Q: The target is a Pseudorhodoferax ATPase with chaperone activity, possibly just one domain of it: MEDPNQTIIPAAFMALYSANGRPTATRAHVEARHDLCEDMAAQMTTLCDSLEHRHDLSKEEVLRRCWMGLLQDGSGVEPPEANWVVARTAELLEWPQPAFLQPAA

The starting binder is a nanobody: QLQLQESGPGLVKPSETLSLTCTVSGGSINNIVIYWGWIRQPPGKGLEWIGHIYVVGVTKYNPSLENRVTISVDTSKNQFSLKLSSVTAADTAVYYCARKPLGSRSGLDVDYRGQGTLVTVSS

Co-folded model of the target and the binder:
């Protein structure tokens, strides 16, 4: 299962490409998507810090605006990936997970 | 369809400031997770990344140019701009404005680019 030279993919990201415990995409595809999404999250941390400080916005509102931007056409990610990117961005910044990403009961 | 169009003077004197504007049509510039950037191609040379900006004002510039470059955005006009100060003949190039997808690792990896405008630096 694990290649000693492969990048570790978080379980939460793997879950986006799993159904009933089975993969829905190749390992190579999931790795490429994770690399892209991780790079997006890293780049978003700088943007989010700047937005909070320069524009007097709450952390949740900053994340919501980024999330809305990712859901627009041309962002390069699918909606489940957009959710992951925002959650990962919050994690990297040590910000609270935003309420809008929580499952509705 | 999204279109980008460069405008500005085609001739700039040495030591002065090169100033260009990119007008975006067929779509809104106002998406905070999209970069808007400038690249250039000197005659007979490859493409060189100048810098980019998020619509909210966060910028990144090519280190070789960063002390002379300012990129800014005007969301009310759906435009962004380039100013390059203290120009020399080495700054003669075709200048392109561009949209850069989020997550891209290269400043030259763009998904939309204008037609380009030649700017000549000459006395």

How does it sit?

A: Every structure and binding effect described here is computed rather than measured. Numbering runs sequentially along each chain, without an antibody scheme. In the binder's CDR1 loop, Asn31, Ile32 and Val33 cover target Arg65, Cys66, Gly69 and Leu70. In CDR2, Tyr54, Val56 and Val58 lie against target Leu47, Ser50 and Leu51. In CDR3, Leu102 meets target Met40 and Met44, the backbone hydrogen-bonds to target Gln43, and Arg105 forms a salt bridge with target Asp39. Each mutant is compared with the parent sequence, meaning the best design so far.

Q: How does affinity compare if binder Leu102, on those two methionines, changes to Val?

A: Predicted affinity is far lower, and no reliable pose emerges. Valine is shorter and branches nearer the backbone, so it may fit poorly as this loop presents it.

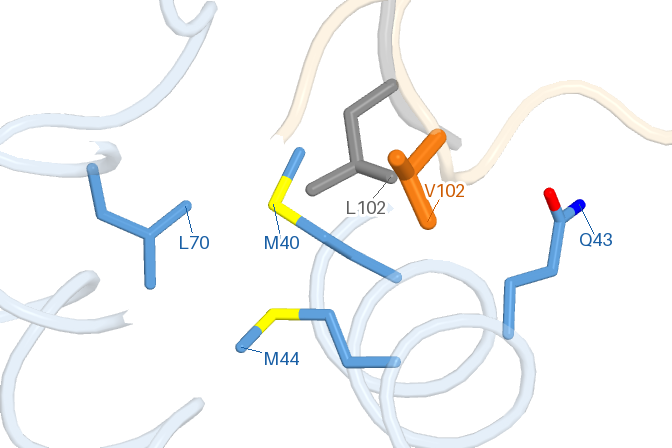
Leu102 to Val, old side chain gray and new orange, with target Met40, Gln43, Met44 and Leu70 in blue. Here and below, any dashes link polar atoms that lie close in one sampled model; the text counts only contacts that most of the models share.

Q: Does Ser106 to Asn, at a position with no lasting target contact, make a better or worse binder?

A: Neither; it is predicted to be comparable. Asparagine finds no steady partner either, which probably explains the tolerance.

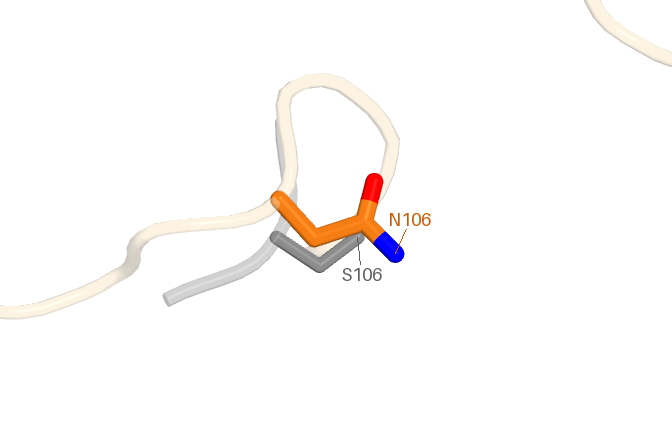
Ser106 to Asn, with no target residue near enough to draw.

Q: What happens with Gly57 to Asn plus Leu102 to Val? The glycine's backbone bonds to target Arg54, and the leucine meets the methionines.

A: Predicted binding decreases, and the placement is uncertain. The drop is milder than with Val102 alone, for no reason the contacts reveal.

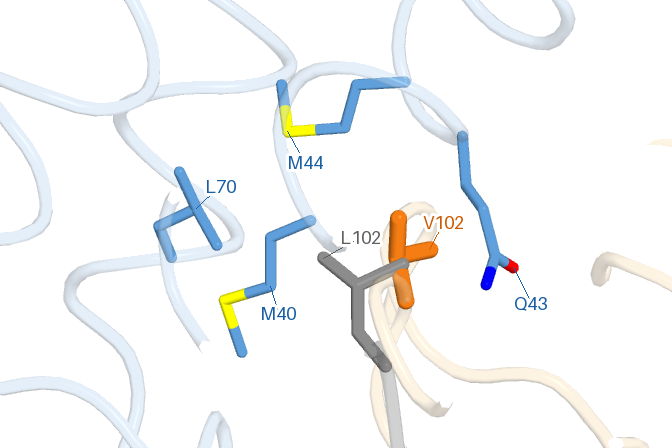
Leu102 to Val beside target Met40, Gln43, Met44 and Leu70.

Q: Imagine Val58 to Met, where valine rests on target Leu47 and Ser50. How does affinity compare?

A: Computed affinity is roughly unchanged. Methionine keeps both contacts, though binder Gly57 loses its bond to target Arg54. A flexible nonpolar chain seems an adequate substitute.

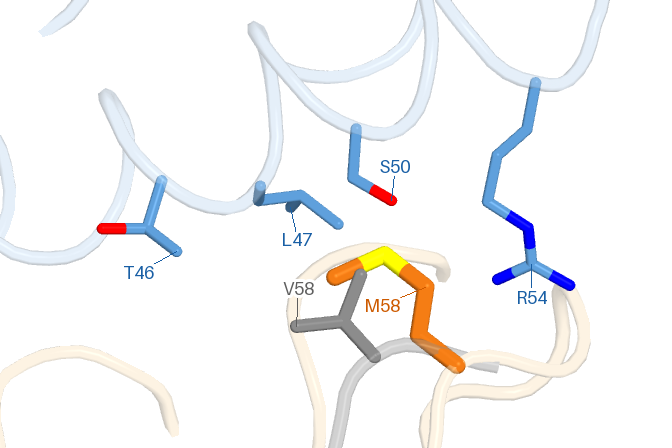
Val58 to Met beside target Thr46, Leu47, Ser50 and Arg54.

Q: Is Val33 to Ala with Tyr54 to Leu better or worse? The valine touches target Cys66, Gly69 and Leu70, the tyrosine target Leu47.

A: It is predicted to be a worse binder, with no settled pose. Smaller side chains may cover less nonpolar surface, but neither change can be singled out.

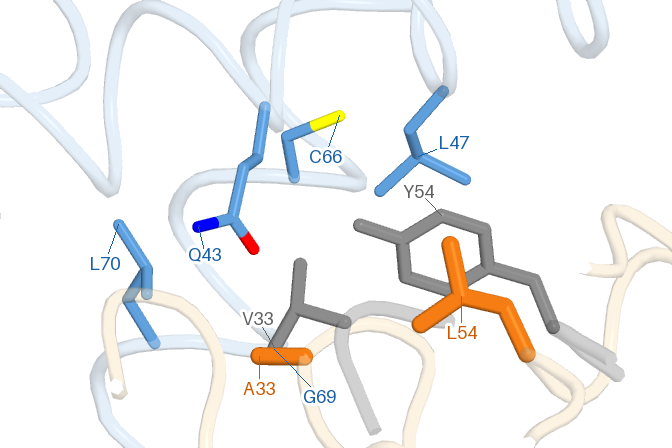
Val33 to Ala and Tyr54 to Leu near target Leu47, Cys66, Gly69 and Leu70.

Q: What does Leu102 to Lys do at the target's methionine pair?

A: Modelled binding falls sharply, leaving no dependable pose. Burying a charge against nonpolar side chains is probably costly.

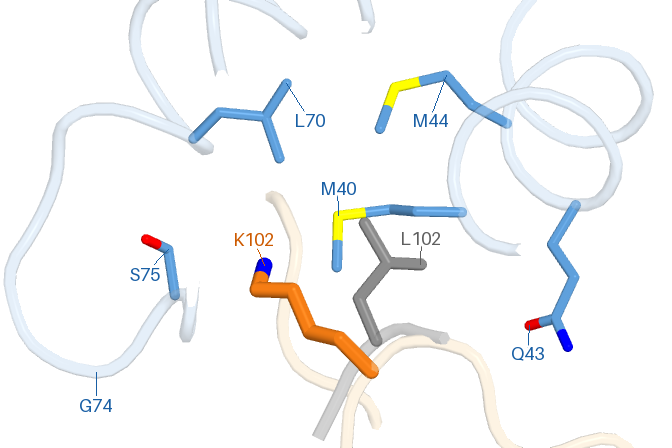
Leu102 to Lys near target Met40, Gln43, Met44 and Leu70.

Q: How about Val56 to Asn with Gly103 to Leu? The valine touches target Leu51, and their backbones bond to target His55 and Gln43, respectively.

A: Expected affinity is far lower, and the binder has no clear placement. Asparagine may suit the target leucine poorly, or a side chain at 103 may crowd the interface.

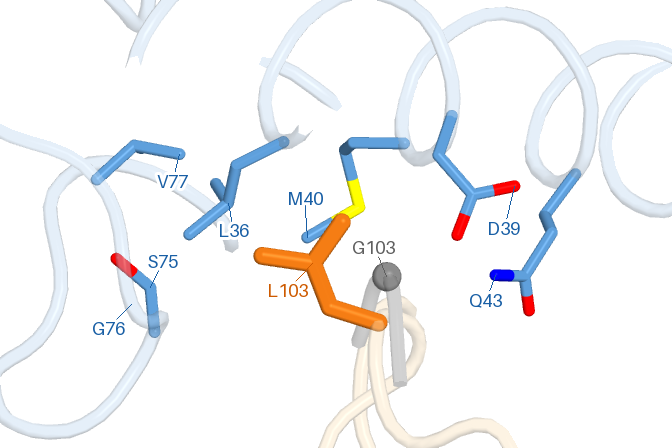
Gly103 to Leu near target Leu36, Asp39, Met40 and Gln43.

Q: At those same contacts, is Val56 to Tyr with Gly103 to Ile better or worse?

A: A far worse binder is predicted, again without a trustworthy pose. Both mutants replace Gly103, suggesting that space there is tight, but both also alter Val56.

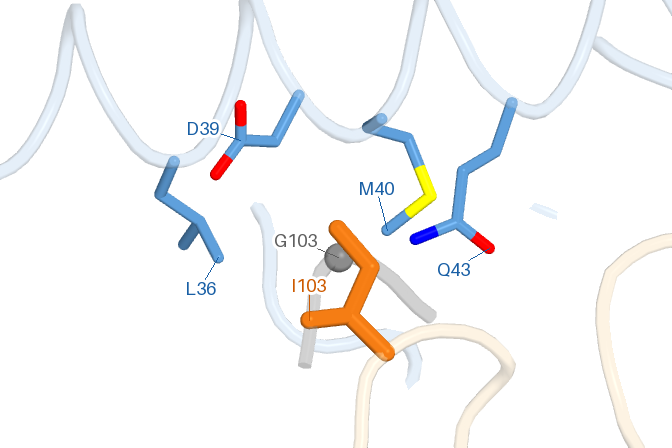
Gly103 to Ile near target Leu36, Asp39, Met40 and Gln43.

Q: What happens with Val58 to Asp and Leu102 to Asn, replacing the residues on target Leu47, Ser50 and the methionines?

A: Predicted binding drops steeply, and no pose is convincing. Polar groups probably give up water for little return on these patches, though each change's share is unknown.

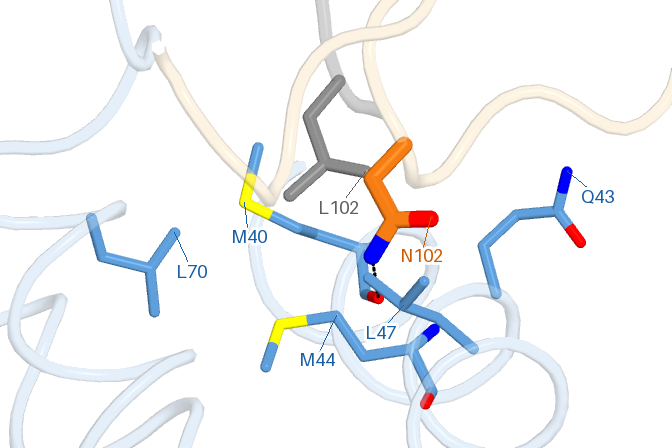
Leu102 to Asn near target Met40, Gln43, Met44 and Leu47.

Q: Binder Tyr35 only grazes target Gln43. How does affinity compare after Tyr35 to Phe?

A: It is predicted to be about the same. Phenylalanine brushes the same residue, so the hydroxyl seems to add little.

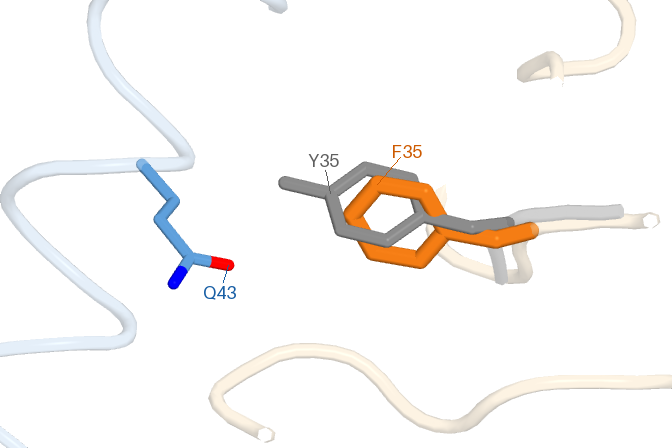
Tyr35 to Phe beside target Gln43.

Q: Does Val58 to Trp, over target Leu47 and Ser50, make a better or worse binder?

A: A much worse one in the predictions, with its position unresolved. Since methionine is tolerated, the large rigid ring is the likely problem.

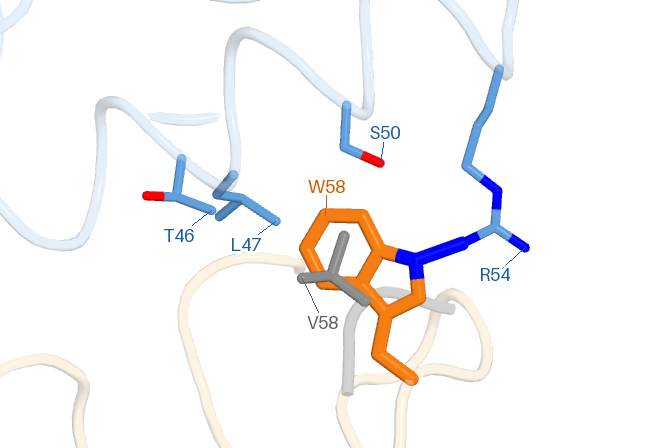
Val58 to Trp beside target Thr46, Leu47, Ser50 and Arg54.

Q: What about Arg99 to Lys with Leu102 to Asp? The arginine just reaches target Gly74, while the leucine covers the methionines.

A: Computed binding decreases greatly, with no reliable pose. A carboxylate on a nonpolar patch is the likelier cause, although the two changes are not separated.

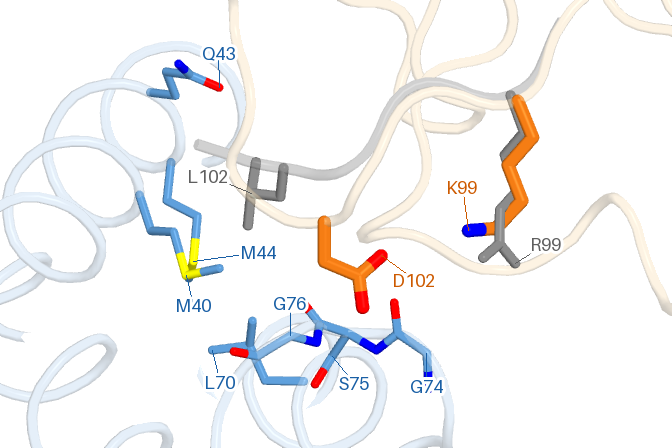
Leu102 to Asp and Arg99 to Lys, laid onto the parent's pose near target Met40, Met44 and Gly74.

Q: Imagine Val33 to Glu, where valine lies against target Cys66, Gly69 and Leu70. How does affinity compare?

A: Predicted affinity is far lower, and the pose is uncertain. This largely nonpolar spot probably cannot accommodate a longer, charged side chain.

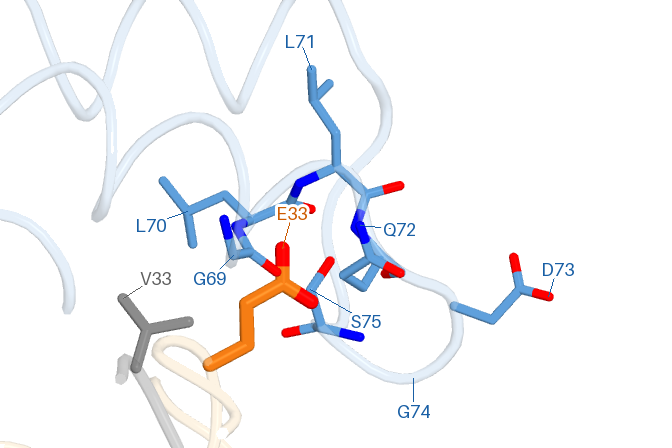
Val33 to Glu, laid onto the parent's pose near target Gly69, Leu70 and Asp73.

Q: Is Lys100 to Gly with Ser106 to Asn better or worse? Neither original residue touches the target consistently.

A: It is predicted to be a far better binder, and replaces the starting design as the parent sequence. Neither new residue makes steady contact. Elsewhere, binder Asn31 gains a hydrogen bond to target Gln72, the binder's Val56 backbone bonds to target Arg54, and binder Val58 reaches target Thr46. Binder Gly57 and Ser104 lose their backbone bonds to the target. Asn106 alone makes little difference, which points to Gly100, perhaps because glycine's flexibility lets CDR3 settle differently.

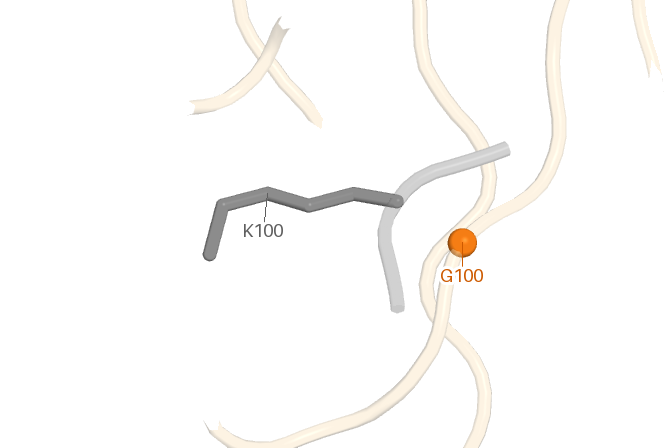
Lys100 to Gly, with no target residue near enough to draw.

Q: What happens with Gly57 to Tyr and Val58 to Leu? The glycine now skims target Arg54, and the valine sits on target Thr46 and Leu47.

A: Predicted binding decreases. Tyrosine still only skims, and leucine adds target Ser50, but binder Val56 loses its bond to target Arg54. The combined bulk may displace CDR2.

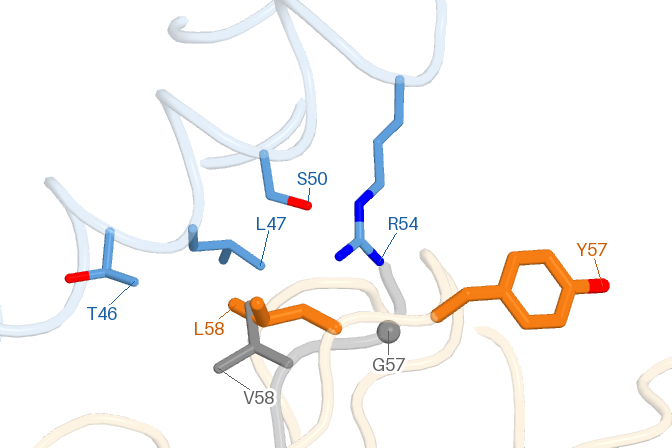
Gly57 to Tyr and Val58 to Leu near target Thr46, Leu47, Ser50 and Arg54.

Q: How does affinity compare with Ile32 to Trp and Val33 to Ile? Ile32 touches target Arg65 and Cys66, and Val33 touches target Cys66, Gly69 and Leu70.

A: Modelled affinity is lower. Tryptophan trades target Cys66 for Leu51 and Leu57, while isoleucine keeps the valine's partners. Binder Gly57 and Ser104 regain their backbone bonds, but binder Val58 leaves target Thr46 and binder Leu102 leaves target Leu47. A bulkier CDR1 may shift the other loops.

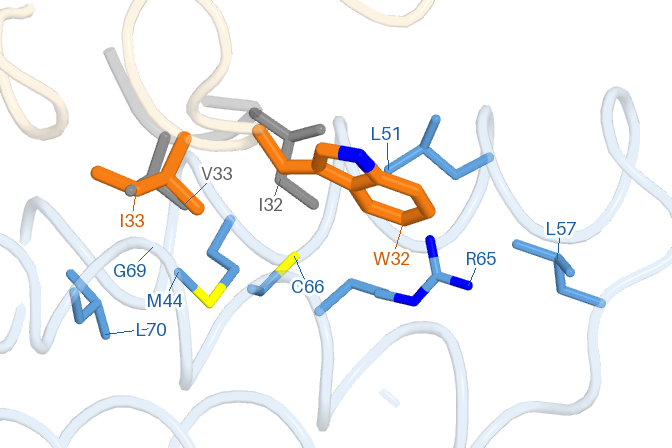
Ile32 to Trp and Val33 to Ile near target Leu51, Leu57, Arg65, Cys66 and Leu70.

Q: Binder Leu102 now contacts target Met40, Gln43, Met44 and Leu47. Is Leu102 to Val better or worse in this parent sequence?

A: It is predicted to be a better binder, and the change is kept. Valine holds all four contacts. Since the same change is strongly unfavorable in the starting design, the loop carrying Gly100 and Asn106 may seat a compact side chain more snugly, though the contacts alone do not explain the gain.

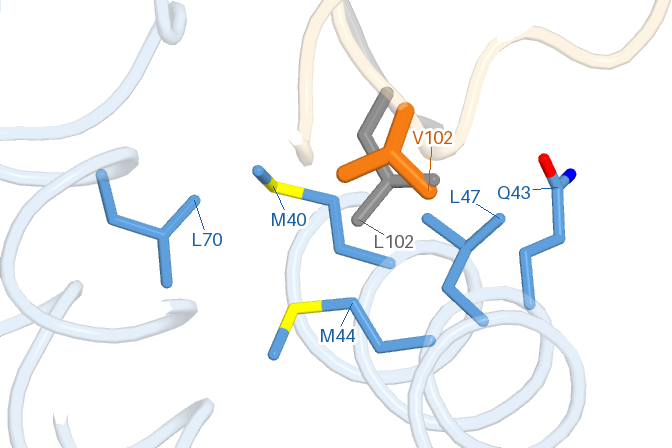
Leu102 to Val beside target Met40, Gln43, Met44, Leu47 and Leu70.

Q: Which design is best overall?

A: The one carrying Lys100 to Gly, Leu102 to Val and Ser106 to Asn: QLQLQESGPGLVKPSETLSLTCTVSGGSINNIVIYWGWIRQPPGKGLEWIGHIYVVGVTKYNPSLENRVTISVDTSKNQFSLKLSSVTAADTAVYYCARGPVGSRNGLDVDYRGQGTLVTVSS

It is predicted to bind far better than the start, with moderate confidence in the modelled interface.

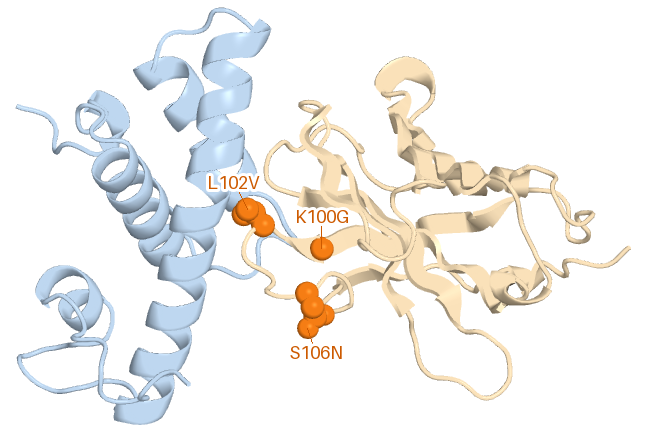
The final complex, target pale blue and binder pale orange, with side chains that differ from the start as orange spheres.

Q: What does this target want from a binder?

A: The predictions favor nonpolar side chains on its helices: binder Ile32 and Val33 around target Cys66, binder Tyr54, Val56 and Val58 over target Leu47 and Leu51, and binder position 102 on target Met40 and Met44. The best size at 102 depends on the loop, with leucine preferred originally and valine alongside Gly100 and Asn106. Polar contacts complete the interface, with binder Asn31 bonding to target Gly69, the binder's Val56 and Gly103 backbones to target Arg54 and Gln43, and binder Arg105 pairing with target Asp35 and Asp39.

On the binder, the predictions argue against charge at 33 or 102 and a large ring at 58. Less certainly, because the changes come in pairs, they also disfavor polar residues at 56, 58 or 102 and added bulk at 32, 57 or 103.